A nanobody against an actinomycete tetratricopeptide repeat protein

Target sequence: MPLLKKVLTDRVRLLGDEHPDTLTSRANLAAAYWQAGRTNDAIPLLKKVLTDRVRLLGDEHPNTLTSRANLAAAYWQAGRTNDAITLLKKVLTDRVRLLGDEHPDTVAAARVLGVWRAAA

Starting nanobody (VHH): QVQLQESGGGLVEAGGSLRLSCLGSGLTASLIAMGWFRQAPGKEREFVASIMLLGVLTNYADSVKGRFTISRDNAKNTVYLQMSSLKPEDTAVYYCAGRLYSGGDVWGQGTQVTVSS

Structure prediction before any mutation:
Amino acid sequence: MPLLKKVLTDRVRLLGDEHPDTLTSRANLAAAYWQAGRTNDAIPLLKKVLTDRVRLLGDEHPNTLTSRANLAAAYWQAGRTNDAITLLKKVLTDRVRLLGDEHPDTVAAARVLGVWRAAA
Amino acid sequence: QVQLQESGGGLVEAGGSLRLSCLGSGLTASLIAMGWFRQAPGKEREFVASIMLLGVLTNYADSVKGRFTISRDNAKNTVYLQMSSLKPEDTAVYYCAGRLYSGGDVWGQGTQVTVSS
Repeated sequence: MPLLKKVLTDRVRLLGDEHPDTLTSRANLAAAYWQAGRTNDAIPLLKKVLTDRVRLLGDEHPNTLTSRANLAAAYWQAGRTNDAITLLKKVLTDRVRLLGDEHPDTVAAARVLGVWRAAA
Repeated sequence: QVQLQESGGGLVEAGGSLRLSCLGSGLTASLIAMGWFRQAPGKEREFVASIMLLGVLTNYADSVKGRFTISRDNAKNTVYLQMSSLKPEDTAVYYCAGRLYSGGDVWGQGTQVTVSS
């Protein structure tokens, strides 16, 4: 964890807050927090990555869709179920449009949404 | 409800490569993540790598960074661990684990990886 924080700090200073490598470093730090069970520390980092990728790459870029899905899962894990479902619906809508109804990633999102709605 | 089955373990020489597979079955949509842990004889089980299944968010133990790659194939309900530049200290039983959205964990039975010097 300390090394990932230092990498992020250095990349922000050297490359800027929105450089693709900086966004990757921010996502890597979020993953470490998430794996450590520190979901509430991961969420602000995942939100920043998503916000920046929407601005820089567009709402439908594959990296933006992945970032939205990561945030949705983190919200659910944190007990923010309404926020999680809202994001997952957006992910599913975009995957249907971009990949089609039968694509494995589209089917996976639909199945997860079903599980979440049944549990909510 | 969810079962995990590892495969791909075996004997390999130092510097070699091996790919482990973890097949999920049952209600796999209830899994937020899958990953790998390992346990060498006389040691505690340790984290190796994990991947969030809805998106792609990966995490690695420092000891395997740059040598191991975790990936997923949603069409096959399978998570892979590609291991390269293997060392004798990587010798262990490797366990696939899944984290449920409800907060619990599911474990496979393990697969032996032996790296000879």

The site is a helical surface of the target. Small alanines (A31, A69, A73) lie among larger hydrophobic residues (W34, W76, L88, V112, W116) and polar ones (Q35, N70, Q77, D105). Numbering is sequential along each chain, with no antibody scheme applied. All structures and binding effects here are computed estimates, and none has been measured. Each design is compared with the reference, the best design so far, which is initially the starting nanobody.

The first design makes the substitution G55Q in CDR2, where the glycine only grazes target T66, A69 and N70. With this variant, the binder is predicted to bind far more loosely. No reliable pose emerges, possibly because glutamine needs room that this close approach to the helix does not offer.

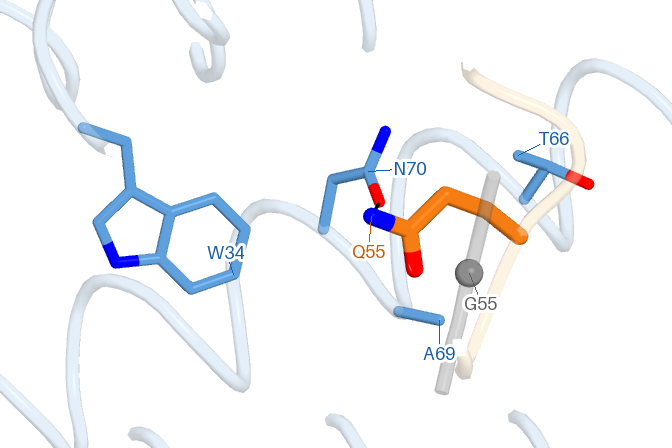
G55Q with target W34, T66, A69 and N70, showing the old side chain in gray, the new one in orange and target residues in blue, as in all close-ups. These views use one predicted model apiece and draw its polar contacts as dashes; some don't hold up in repeat predictions, and the text doesn't count them.

L57Y, also in CDR2, replaces a leucine that rests against target A31 and L46. Carrying it, the binder forms a much weaker modelled interaction than the reference does. The complex has no dependable arrangement, and a rigid phenol ring may fit poorly where the branched leucine sits.

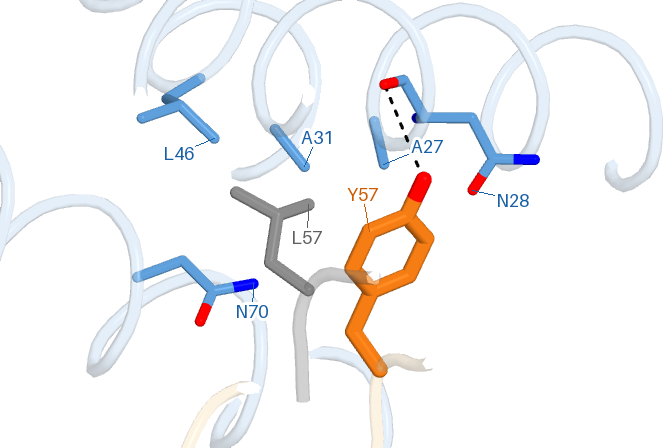
L57Y with target A27, A31, L46 and N70.

In CDR3, the binder is changed by Y101L, at a tyrosine lying against target W76, V112 and W116. What follows for predicted binding is severe impairment, with no convincing pose. Leucine is hydrophobic, but probably lacks the reach and flat face that this tryptophan-lined patch calls for.

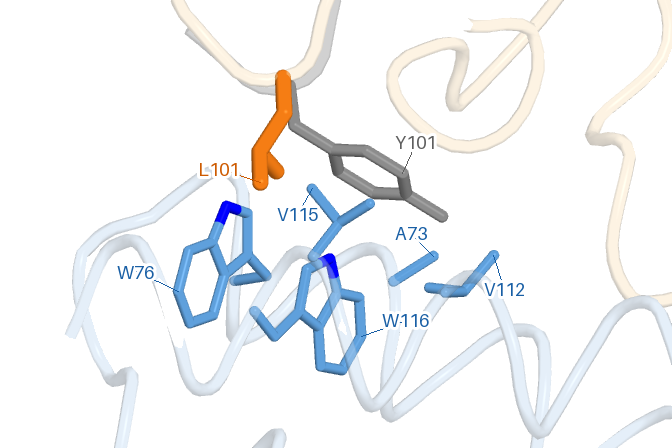
Y101L laid onto the earlier design's pose, with target W76, V112 and W116.

Y101R puts arginine in place of the same tyrosine between target W76, V112 and W116. If it is made, binding is expected to be far poorer. The binder's placement becomes uncertain. Arginine can stack on tryptophan, but here a flexible, charged chain seems a poor substitute for a ring.

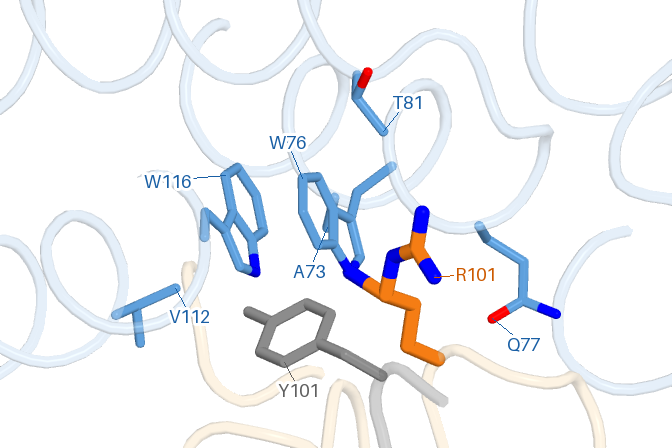
Y101R with target W76, Q77, V112 and W116.

S50K lengthens a CDR2 serine that hydrogen-bonds to target Q35. With it, the binder is predicted to hold the target more loosely. The lysine keeps that bond and lies along target W34 and Q35. Elsewhere, binder L54 trades target A109 for A73, binder I32 leaves A73, and framework R72 loses its salt bridge to target D105. The longer chain may nudge the whole binder out of its fit.

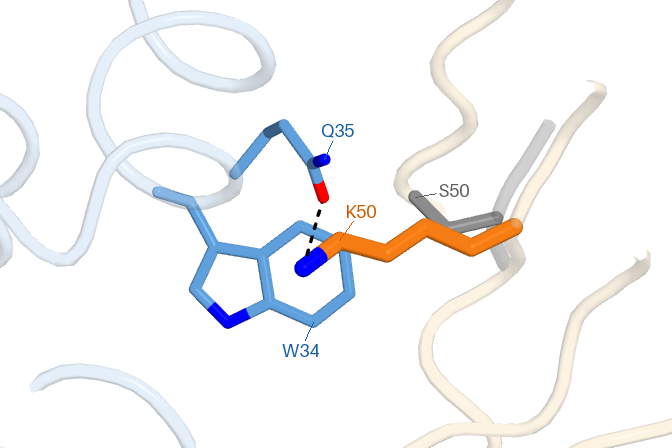
S50K with target W34 and Q35.

Y101E places an acid where the tyrosine meets target W76, V112 and W116. The computed interaction is far weaker than that of the reference, and no pose is trustworthy. Burying a carboxylate among nonpolar groups is likely to be costly, on top of losing the ring.

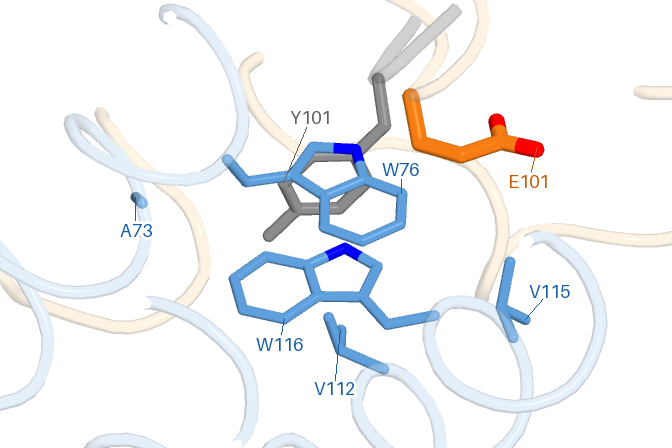
Y101E with target W76, V112 and W116.

L57T shortens the side chain that touches target A31 and L46. The predicted consequence is a large loss of binding, without a settled pose. Threonine is probably too short and polar to cover this patch. Since the larger tyrosine also fares badly, shape appears to matter.

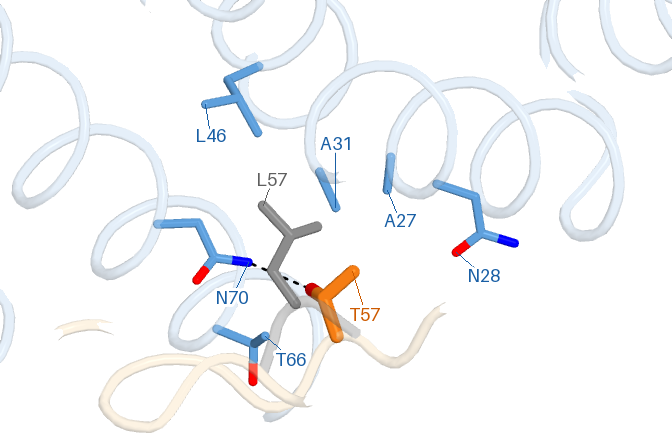
L57T with target A31, L46 and N70.

L54V alters a CDR2 leucine nestled among target A69, L88, A109, V112 and W116, with its backbone hydrogen-bonded to target R95. Binding is expected to be much poorer, and the model cannot place the binder reliably. Valine is shorter and branches nearer the backbone, so it probably leaves this hydrophobic pocket underfilled.

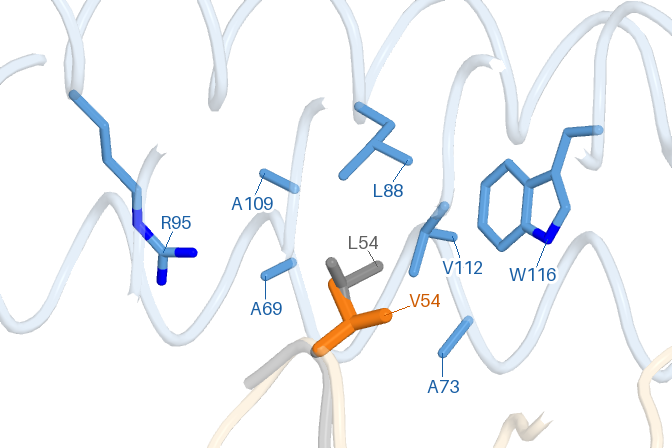
L54V with target A69, L88, R95, A109, V112 and W116.

G55A adds just a methyl group to the glycine skimming target T66, A69 and N70. This variant is predicted to bind far more loosely, with no credible pose. Such sensitivity suggests either that there is no spare room or that the loop needs backbone angles accessible mainly to glycine.

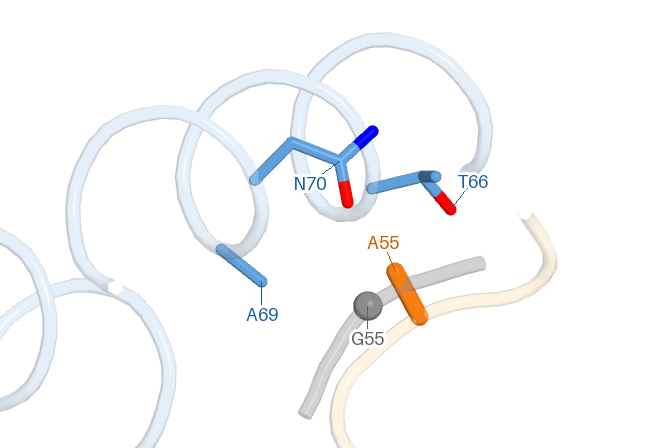
G55A with target T66, A69 and N70.

G55D introduces aspartate at the same light contact with target T66, A69 and N70. The modelled interaction is much weaker than that of the reference, and the pose is again unresolved. Neutral, small and acidic replacements all fare alike, which points to the loss of glycine itself as the cause.

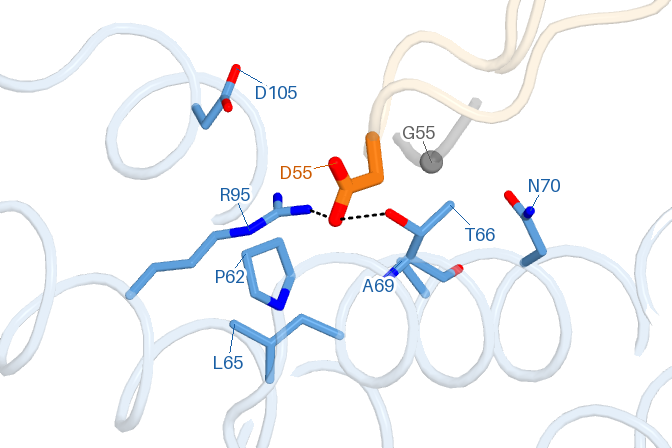
G55D with target T66, A69, N70, R95 and D105.

L57F swaps the leucine on target A31 and L46 for a nonpolar ring. Severe impairment of binding is predicted, and no firm pose is found. Tyrosine's hydroxyl therefore seems insufficient to explain the L57Y result, and the patch apparently favors leucine's size and branching.

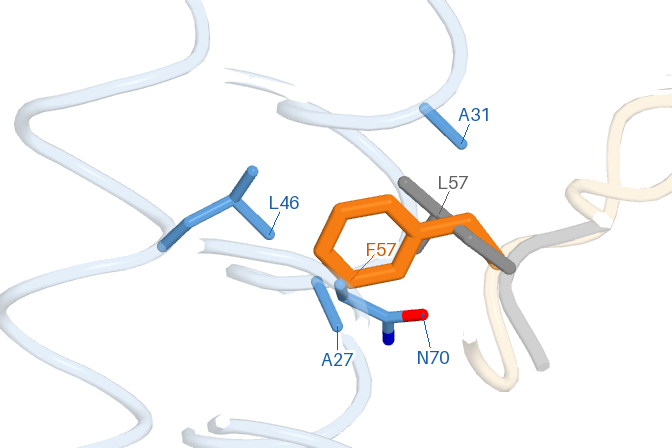
L57F laid onto the earlier design's pose, with target A27, A31, L46 and N70.

Y101W enlarges the ring that contacts target W76, V112 and W116. If it is made, binding is expected to be better, and this design becomes the reference. The tryptophan keeps those partners and also reaches target A73, so its broader face probably fills the patch more completely. Binder L54 gains A73 while binder I32 loses it, and binder N59 adds a hydrogen bond to the backbone of target A31. The salt bridge from binder R72 to target D105 disappears, so it seems dispensable.

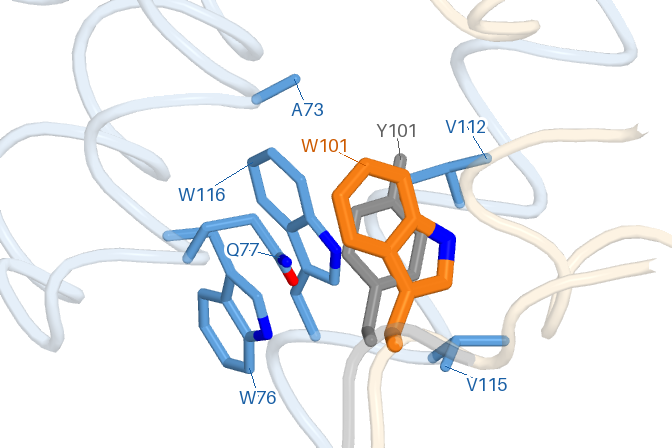
Y101W with target A73, W76, V112 and W116.

W101F shrinks the new tryptophan, which spans target A73, W76, V112 and W116. The binder is then predicted to bind more loosely, and W101 stays. Phenylalanine retains only W76 and W116. Binder L54 loses target A73, binder L57 loses target W34, and the N59 hydrogen bond goes, although the R72 salt bridge returns. An aromatic ring seems enough to hold a pose, with the larger indole covering the site better.

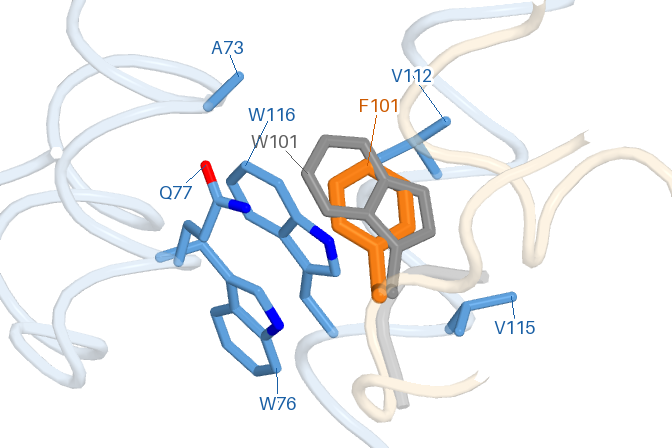
W101F with target A73, W76, V112 and W116.

I32S changes a CDR1 isoleucine that, in the reference, leans on target W34 and Q77. Carrying it, the binder forms a stronger predicted interaction, and this design becomes the reference, with W101 retained. The serine gives up W34 but hydrogen-bonds to Q77, and binder W101 now touches Q77 too. A small hydroxyl probably suits the glutamine amide better than a hydrocarbon does, and may free space for the tryptophan.

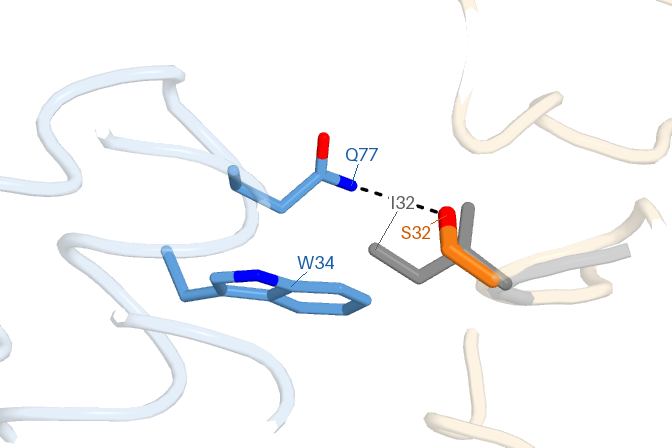
I32S with target W34 and Q77.

T28I alters a CDR1 threonine that has no consistent contact with the target. There is essentially no net effect on predicted binding, and T28 is kept. The isoleucine finds no lasting partner either, presumably because this position lies outside the interface.

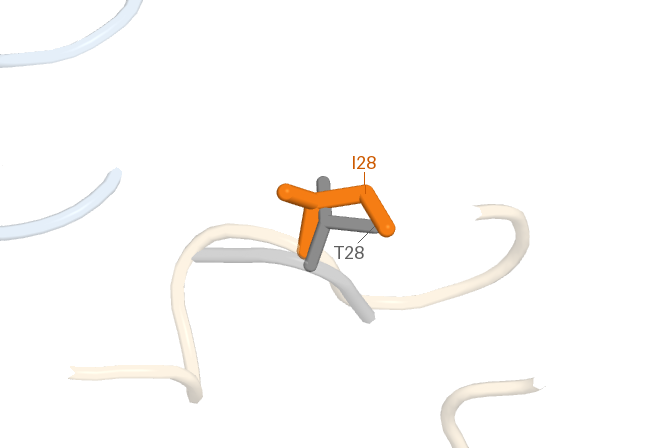
T28I, with no target residue near enough to be drawn.

N59T replaces a CDR2 asparagine that, in the current reference, rests on target Q35. Binding is expected to be comparable, so N59 is kept. Threonine maintains the Q35 contact and hydrogen-bonds to the backbone of target A31. The contacts do not explain why this extra bond brings no clear gain.

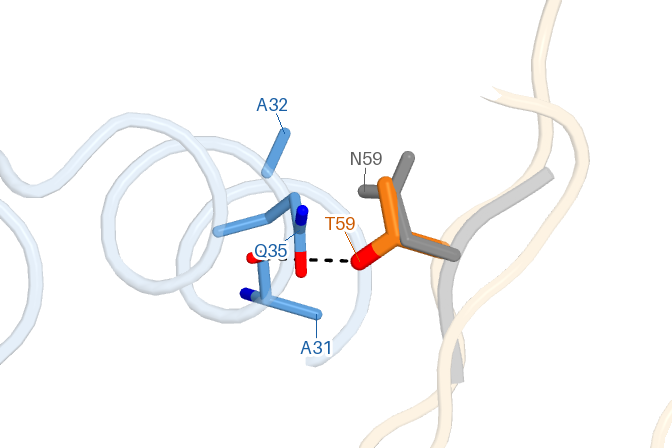
N59T with target A31, A32 and Q35.

The best design overall is Y101W/I32S, which has a confidently modelled interface and is predicted to bind far better than the starting nanobody.

Final sequence: QVQLQESGGGLVEAGGSLRLSCLGSGLTASLSAMGWFRQAPGKEREFVASIMLLGVLTNYADSVKGRFTISRDNAKNTVYLQMSSLKPEDTAVYYCAGRLWSGGDVWGQGTQVTVSS

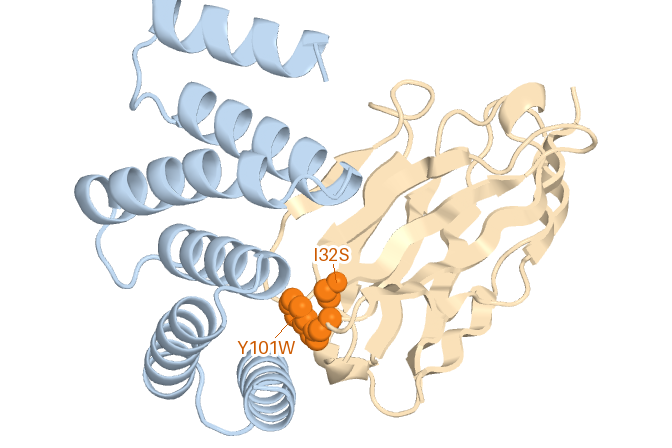
The final complex, with the target in pale blue, the binder in pale orange and the side chains changed from the start as orange spheres.

Against this target, the predictions favor a closely fitted CDR2 alongside a large aromatic residue in CDR3. Binder position 101 does best as tryptophan, covering target A73, W76, V112 and W116. Position 54 favors leucine in the pocket around target L88, V112 and W116, position 57 favors leucine on target A31 and L46, and position 55 favors glycine. Serines at binder positions 32 and 50 suit target Q77 and Q35, respectively, as small hydrogen-bonding partners. Binder A29, A33, F47, M52, V56, N74 and A75 also contact the target but are untested, while positions 28 and 59 tolerate the substitutions tried.

The predictions argue against charged or non-aromatic residues at 101, a side chain at 55, shortening at 54 or 57, rings at 57 and lysine at 50. In these models, fit in the hydrophobic patches appears to count for more than keeping the salt bridge to target D105.